# Mutating a minibinder against HosA

The target was the transcriptional regulator HosA from Rhodobacterales.

Target sequence: MSMFEKVNTGPNTEVEVSSVARKHVLLDVMVHLLRRAHFRCESLFPGVFAEYDLTSRQLALLVAIGQRPNSSQKTIGESVALDVNTVSDTLRRMERKGLVRREASLTDARSICVTLTRKGFLLLESADEDIMRLEKRVTMNLSADEEEQLKYLLRKMLNVDLPLRH

Starting binder: LKGYYEGLSPAERRVKRERDVRRFLDYLYANHGGAPVAQIRAVAERNIAEELAEIPESDVEERERLALFAEAARRALDPDEPEERRRQ

Backbone model:
């Protein structure tokens, strides 16, 4: 049943047409638009990465682990905005695939250090062109200027900045 | 890693392997900054040994590729030539 499918013109209008539903057109609601954008990204991922045996979450973690000079599990989780349990479970699966390794930090035994294995590192290196291809497919309906503005506005909305270069 | 090594001559594979080794070791040093070099070396060696253990004995080609990678990494991890290799 869809609440937006009905416009009741009969005498019992308050029962069949919600004023809240009329006010909040889903394609004009930011929360819903972001949800649809996420589905688009998820739907495009398998077609680009079919040969990799990776989920999108696993790829994001590979990128984060490859980029971080400080590779604690805590730091990695914060960089990908995933909760602790999800990060831990995902890393365990990636370790079983031989892509990463978890061990006590060399500088802080209370922290878990996460490192790419040779296999994980080379897999990430081999994925560069397909990562760029996915990025382009996600925003293919936008001009280059619109894509840059969208990224800028999303970072502003999320109150995040691009990392500084070292 | 399918596709990146296909069609390469033996010489091209050597060049790519040396570059991949250098980049991987650079990653490990950056990722473990502040740790003694010997500990970072141990991480790389353990990582490679565990990967080798996961490759089926029947996959001779992949085992040989990993063995060549390991040999190149060992040389790069010890740039000052161990005393037994430094003449005499």
């Amino acid at each position: 049943m869809s609440m937006f499918e009905k416009v009741n013109t009969g005498p019992n209008t308050e029962v069949e047409v919600s004023s809240v539903a009329r006010k909040h057109v889903l394609l004009d609601v930011m929360v819903h638009l972001l949800r649809r954008a996420h589905f688009r990204c998820e739907s495009l991922f398998p077609g680009v990465f079919a040969e990799y045996d990776l989920t999108s979450r696993q790829l994001a973690l590979l990128v984060a682990i490859g980029q971080r000079p400080n590779s604690s599990q805590k730091t990695i989780g914060e960089s990908v905005a995933l909760d602790v349990n999800t990060v831990s479970d995902t890393l365990r699966r990636m370790e079983r695939k031989g892509l990463v390794r978890r061990e006590a930090s060399l500088t802080d035994a209370r922290s878990i250090c996460v490192t790419l294995t040779r296999k994980g590192f080379l897999l990430l290196e081999s994925a560069d062109e397909d990562i760029m291809r996915l990025e382009k497919r996600v925003t293919m309906n936008l001009s280059a200027d619109e894509e840059e503005q969208l990224k800028y506005l999303l970072r502003k909305m999320l109150n995040v900045d691009l990392p500084l270069r070292h | 890693l399918k596709g990146y090594y296909e069609g390469l001559s033996p010489a091209e594979r050597r060049v790519k392997r040396e570059r991949d080794v250098r980049r991987f070791l650079d990653y490990l040093y950056a990722n473990h900054g502040g740790a003694p070099v010997a500990q970072i070396r141990a991480v790389a060696e353990r990582n490679i040994a565990e990967e080798l253990a996961e490759i089926p004995e029947s996959d001779v080609e992949e085992r040989e590729r990993l063995a060549l990678f390991a040999e190149a990494a060992r040389r790069a991890l010890d740039p000052d030539e161990p005393e037994e290799r430094r003449r005499q």

Every structure here was predicted, and every binding outcome was computed from those structures rather than measured.

## Helix 3 and the loop after helix 1

The first step examined Phe69→Tyr in the binder's helix 3, where phenylalanine rested against the target's Arg118. Predicted binding was greatly diminished. Tyrosine still met Arg118, but the binder's Glu51 stopped packing against that arginine, so the added hydroxyl may have disturbed a snug arrangement. The starting sequence remained the working design.

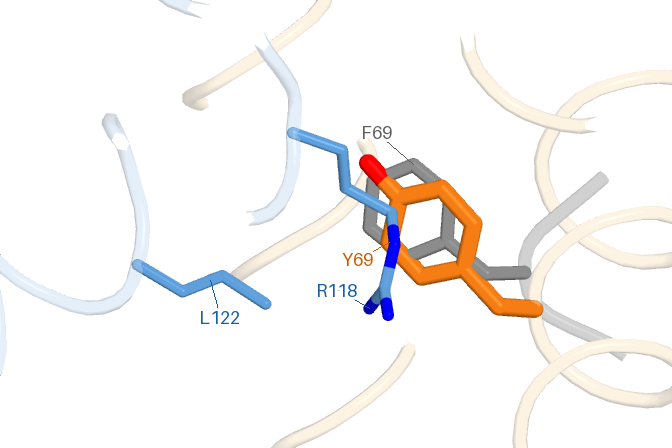
Phe69→Tyr beside Arg118 and Leu122, with the old side chain in gray, the new one in orange and the target's residues in blue. Throughout, dashed lines are the polar contacts of just the one model drawn; the text counts only contacts that most of the models share.

Next came His32→Trp, at a loop position touching the target's Leu106. The predicted effect on binding was negligible, and histidine stayed. Tryptophan spread across the target's Glu103, Ala104, Ser105, Leu106 and Thr115, a reminder that a wider footprint need not make a better design.

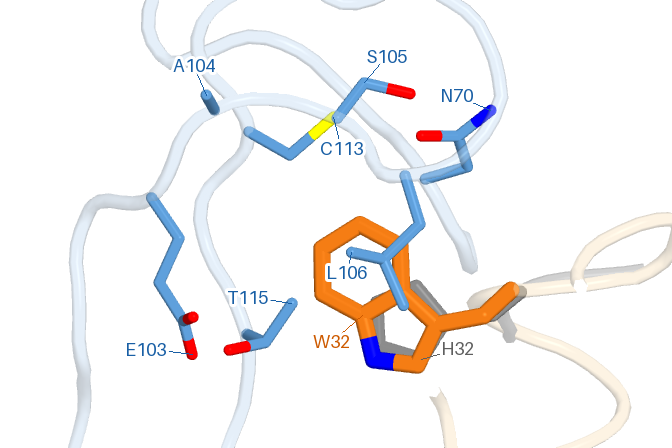
His32→Trp with target residues including Glu103, Ala104, Ser105, Leu106 and Thr115.

## Along helices 1 and 2

Ala30→Gly removed a methyl group from helix 1, where alanine only grazed the target's Pro69. It was a neutral change for modelled binding and was not kept. Glycine grazed the proline too, suggesting that the methyl had contributed little.

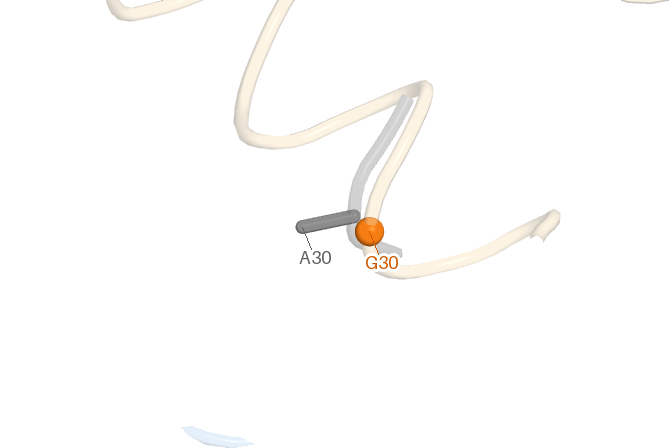
Ala30→Gly, with no target residue near enough to be drawn.

Tyr27→Glu replaced a helix 1 residue that hydrogen-bonded to the target's backbone at Ile65 and Leu116 and lay against its Gly66, Thr115, Leu116 and Phe121. Predicted binding fell sharply, so tyrosine stayed. The variant could not be placed reliably on the target. Presumably a short, charged side chain could neither fill the ring's space nor reach its backbone partners.

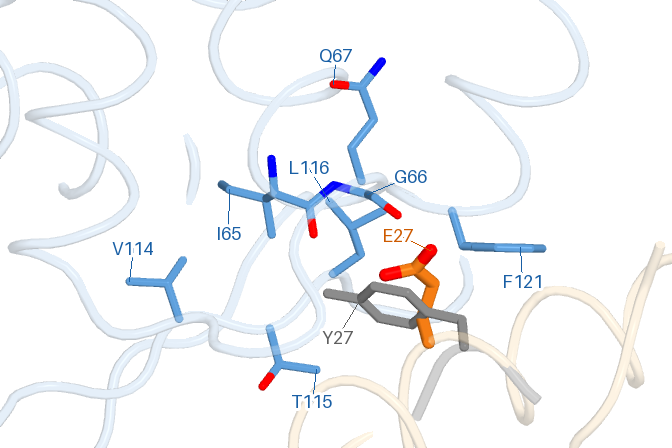
Tyr27→Glu laid onto the earlier design's pose, with target residues including Ile65, Gly66, Thr115, Leu116 and Phe121.

Ala30→Ile put a larger side chain at the helix 1 position that skimmed the target's Pro69. The computed effect on binding was essentially null, and alanine remained. Isoleucine did settle against the proline, but with glycine also tolerated, size seemed to matter little here.

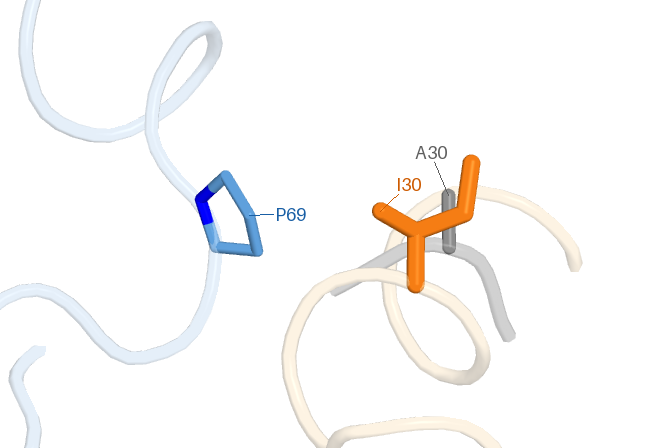
Ala30→Ile next to the target's Pro69.

In helix 2, Glu50→Asp shortened a side chain that formed a salt bridge with the target's Arg101. The mutation was neutral for predicted binding and was set aside. Aspartate kept the bridge, probably because the flexible arginine could accommodate a shorter partner.

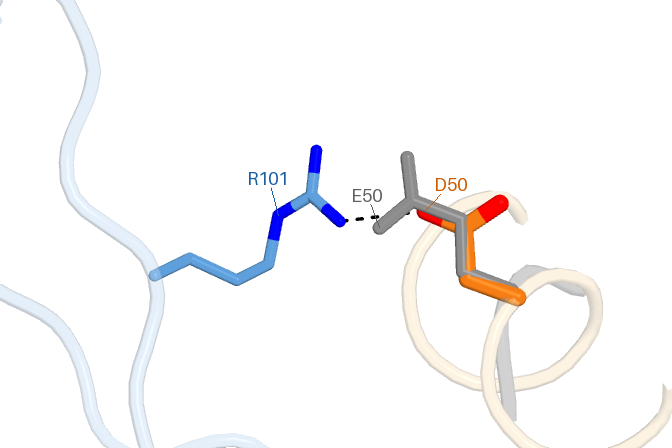
Glu50→Asp facing the target's Arg101.

## The loops and the surroundings of the target's Arg118

The next step examined Tyr4→Arg in the binder's N-terminal loop, where tyrosine leaned on the target's Ser126. Predicted binding was enhanced, and the mutation entered the working design. Arginine hydrogen-bonded to Ser126, while the binder's Leu1 gained contact with the target's Lys119. A long, flexible donor may have suited the serine better than a ring did, and helped seat the loop.

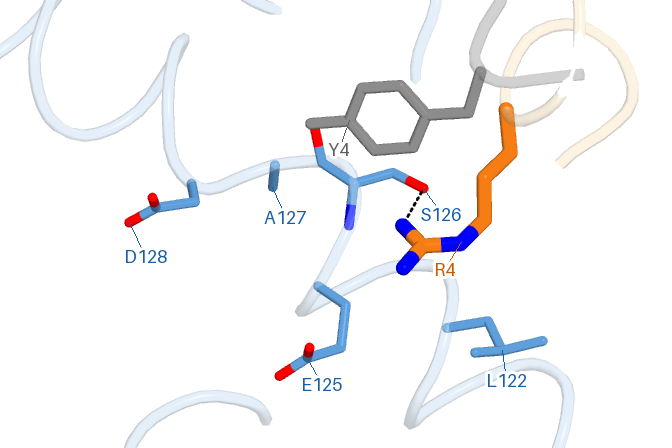
Tyr4→Arg near the target's Leu122, Glu125, Ser126, Ala127 and Asp128.

Glu51→Lys reversed a charge in helix 2, where glutamate lay along the target's Arg118 and formed a salt bridge with it. The predicted effect on binding was strongly unfavorable, and glutamate stayed. No dependable model of the complex emerged. Most likely, attraction to the arginine had turned into repulsion.

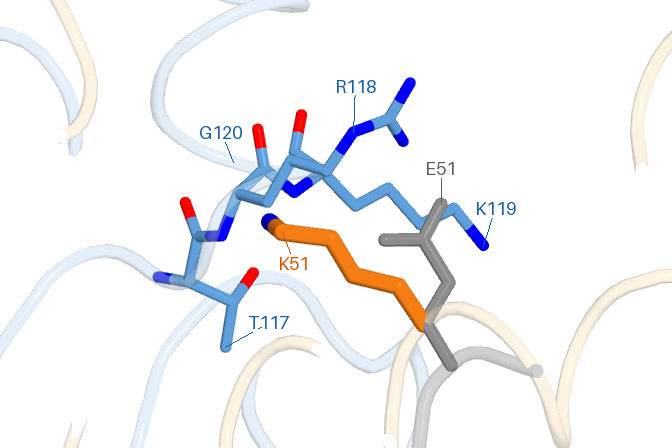
Glu51→Lys laid onto the earlier design's pose, beside the target's Thr117, Arg118, Lys119 and Gly120.

Gly33→Pro altered the loop after helix 1, where glycine only brushed the target's Asn70 and Thr107. It was an improvement for modelled binding, and Pro33 joined Arg4 in the working design. Proline itself scarcely reached Asn70, but the binder's Ala30 now rested on the target's Pro69. Because proline restricts the backbone, it may have held the loop in a useful shape. The Pro69 contact alone seemed an unlikely explanation, since isoleucine at binder position 30 had made it without benefit.

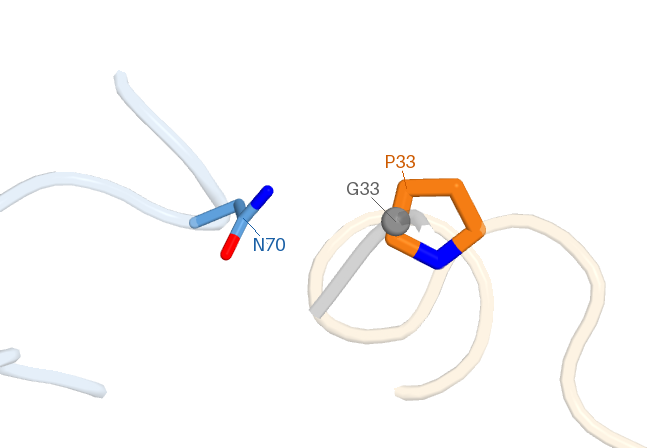
Gly33→Pro near the target's Asn70.

Glu51→Lys was then examined in this updated design, where glutamate still lay against the target's Arg118 and paired with its charge. Predicted binding was again greatly diminished, and the mutation was dropped. Once more the binder found no convincing position, consistent with a poor match between lysine and this positive patch.

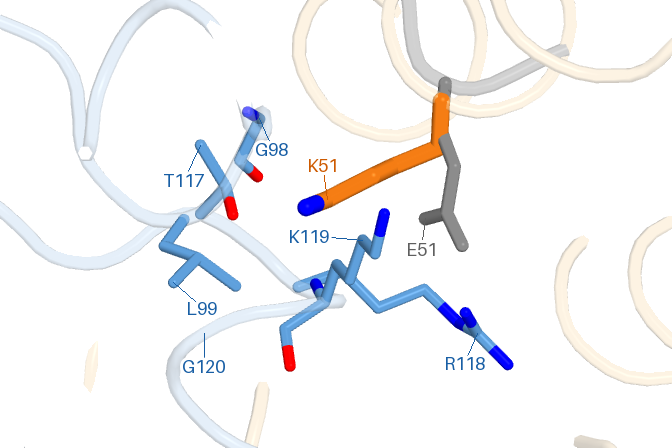
Glu51→Lys laid onto the earlier design's pose, with target residues including Leu99, Thr117, Arg118 and Lys119.

## Facing the target's helix, from Arg118 to Ser126

Phe69→Ile exchanged the helix 3 ring, by now touching the target's Arg118 and Leu122, for a branched side chain. The computed effect on binding was very unfavorable, so phenylalanine stayed. Isoleucine reached Arg118 but not Leu122, and the binder's Leu66 also lost Arg118. The binder gained a backbone hydrogen bond from Asn31 to the target's Asn70 and a contact from His32 to the target's Leu106, but these apparently could not make up for the ring.

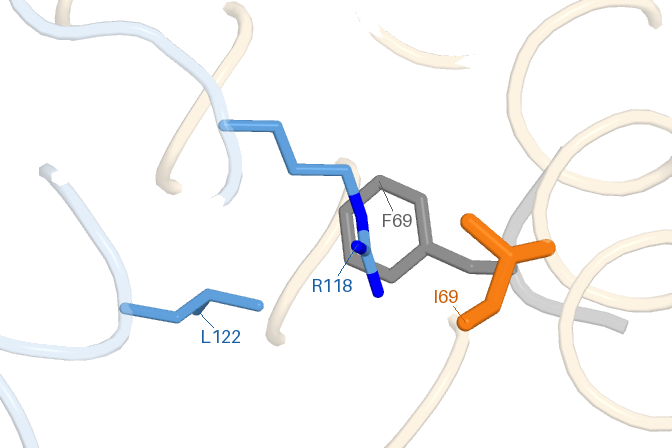
Phe69→Ile beside the target's Arg118 and Leu122.

Tyr27→Arg changed the helix 1 tyrosine, which now hydrogen-bonded to the backbone of the target's Leu116 and nestled against that leucine and Phe121. It was a major setback for predicted binding and was discarded. The variant's placement was too uncertain to read contacts from. With both charges faring badly, the site seemed to call for an uncharged ring, perhaps with its hydroxyl as well.

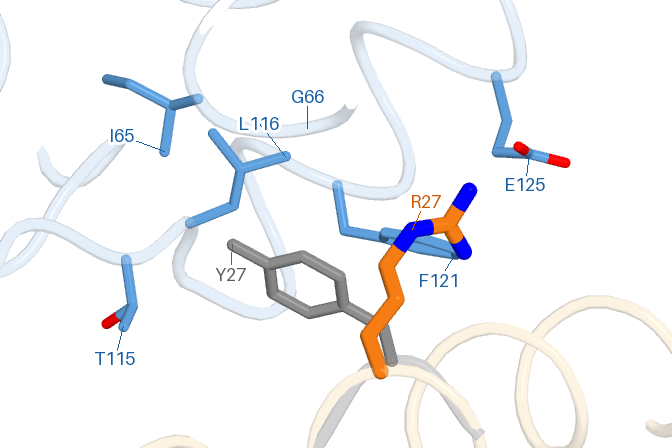
Tyr27→Arg laid onto the earlier design's pose, with target residues including Ile65, Thr115, Leu116 and Phe121.

Also in helix 1, Arg23→Met replaced a residue that lay on the target's Phe121 and formed a salt bridge with its Glu125. Modelled binding was practically unaffected, and arginine remained. Methionine touched both partners without the charge pairing, suggesting that this bridge was dispensable or that packing compensated for it.

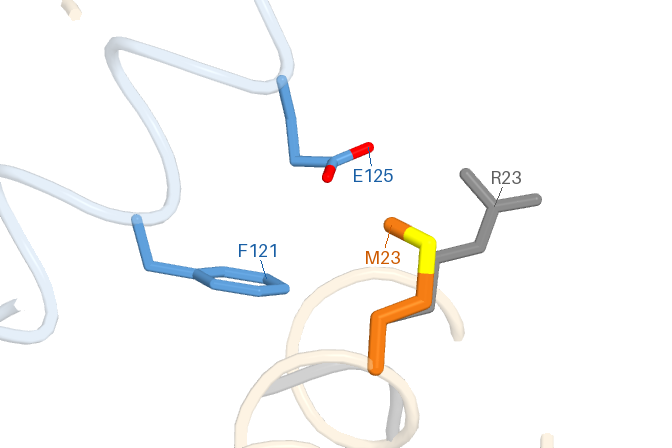
Arg23→Met with the target's Phe121 and Glu125.

Its neighbor was mutated in Phe24→Gln, which removed a ring seated against the target's Thr117, Arg118 and Phe121. The predicted effect on binding was severely unfavorable, and the ring stayed. Glutamine kept Arg118 and Phe121 but lost Thr117. The binder's Asn47 also lost Thr117, along with its hydrogen bond to the Arg118 backbone. The ring may therefore have supported a nearby polar contact as well as supplying its own nonpolar surface.

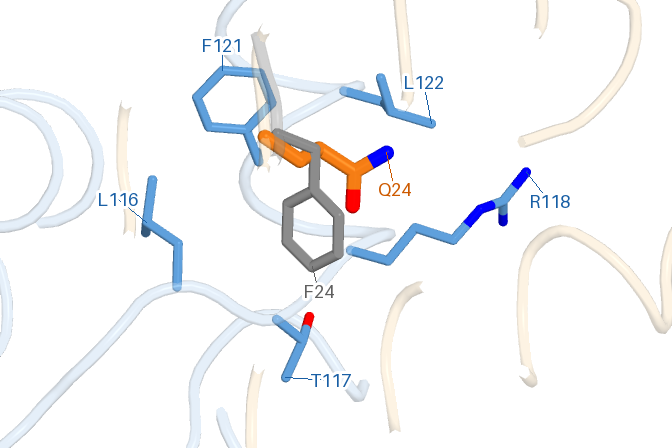
Phe24→Gln among the target's Leu116, Thr117, Arg118, Phe121 and Leu122.

At the binder's N-terminus, Leu1→Met changed a residue touching the target's Lys119 and Leu122. It was a setback for computed binding and was not adopted. Methionine lay on the target's Leu123 instead, and the binder's Arg4 lost its hydrogen bond to the target's Ser126. The longer, unbranched side chain may have drawn the loop out of position.

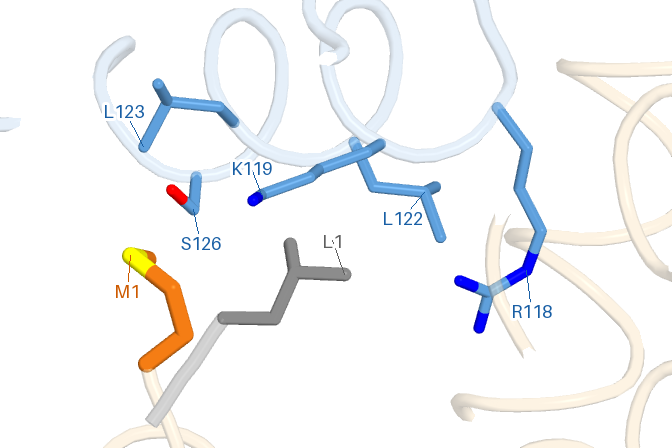
Leu1→Met near the target's Arg118, Lys119, Leu122, Leu123 and Ser126.

Arg23→Asn shortened the helix 1 residue that contacted the target's Phe121 and bridged to its Glu125. Predicted binding hardly moved, and the working design was unchanged. Asparagine kept only Phe121, which strengthened the inference that the salt bridge added little.

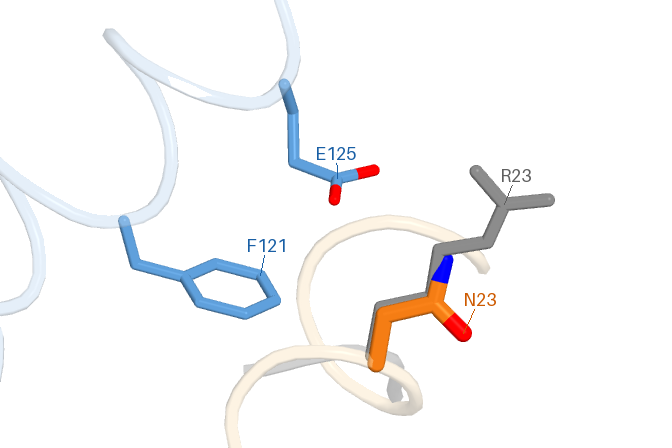
Arg23→Asn with the target's Phe121 and Glu125.

Phe69→Val placed a small branched residue where the helix 3 ring met the target's Arg118 and Leu122. The modelled effect on binding was unfavorable, and phenylalanine was retained. Valine kept only Arg118, and the binder's Leu66 again lost that arginine. A new salt bridge between the binder's Glu54 and the target's Lys119 may explain why valine cost less than isoleucine. Taken with tyrosine, these variants suggested a site closely fitted to a plain phenyl ring.

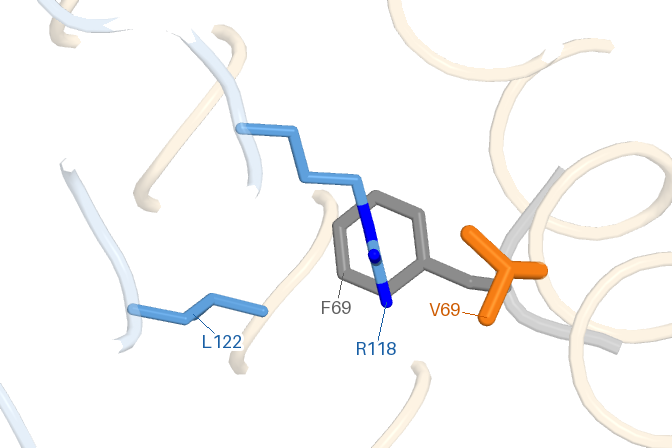
Phe69→Val beside the target's Arg118 and Leu122.

Phe24→Trp enlarged the helix 1 ring that sat against the target's Thr117, Arg118 and Phe121. It was a neutral change for predicted binding and was not carried forward. Like glutamine, tryptophan kept Arg118 and Phe121 and lost Thr117, but this time the binder's Asn47 held its contacts. Aromatic bulk thus appeared more important here than touching the threonine directly.

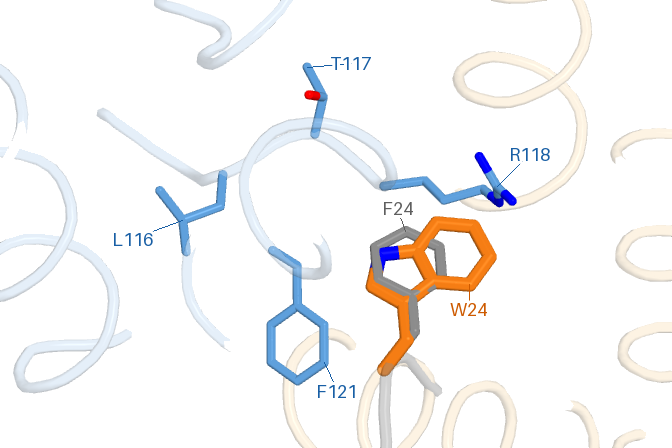
Phe24→Trp among the target's Leu116, Thr117, Arg118 and Phe121.

## The interface as a whole

The best design carried Tyr4→Arg and Gly33→Pro. Its predicted binding was far better than that of the starting binder, and its interface was modelled with confidence.

Final binder: LKGRYEGLSPAERRVKRERDVRRFLDYLYANHPGAPVAQIRAVAERNIAEELAEIPESDVEERERLALFAEAARRALDPDEPEERRRQ

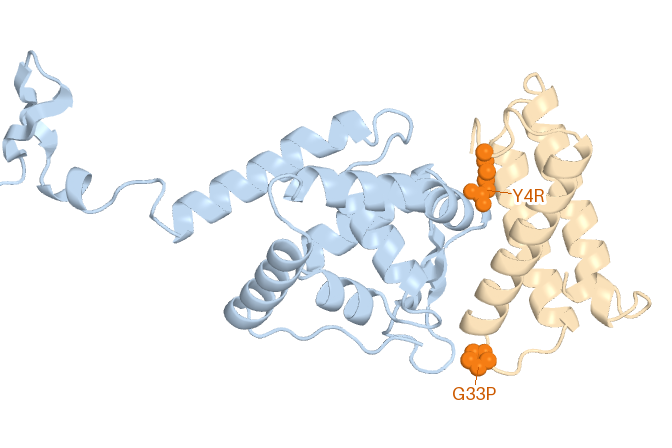
The whole final complex, with the target in pale blue, the binder in pale orange and the side chains of the binder's Arg4 and Pro33 as orange spheres.

So what did HosA want from a binder? The predictions favored aromatic side chains against the target's stretch from Leu116 to Leu122. On the binder, that meant tyrosine at 27 to pack and hydrogen-bond to the target's backbone, phenylalanine or tryptophan at 24, and phenylalanine at 69. They also favored surrounding the target's Arg118, with the binder's Glu51 supplying the opposite charge. The binder's Asn47 and Leu66 contacted that arginine too, although neither was mutated.

In the binder's loops, the predictions favored leucine at 1, arginine at 4 to reach the target's Ser126, and proline at 33, probably for its rigidity. Binder positions 23, 30 and 32 accepted the replacements tried without gain, and position 50 accepted either acid.

The changes that the predictions counted against were a charge at binder position 27, a positive residue at 51, a polar amide in place of the ring at 24, a hydroxylated ring or branched aliphatic side chain at 69, and methionine at 1.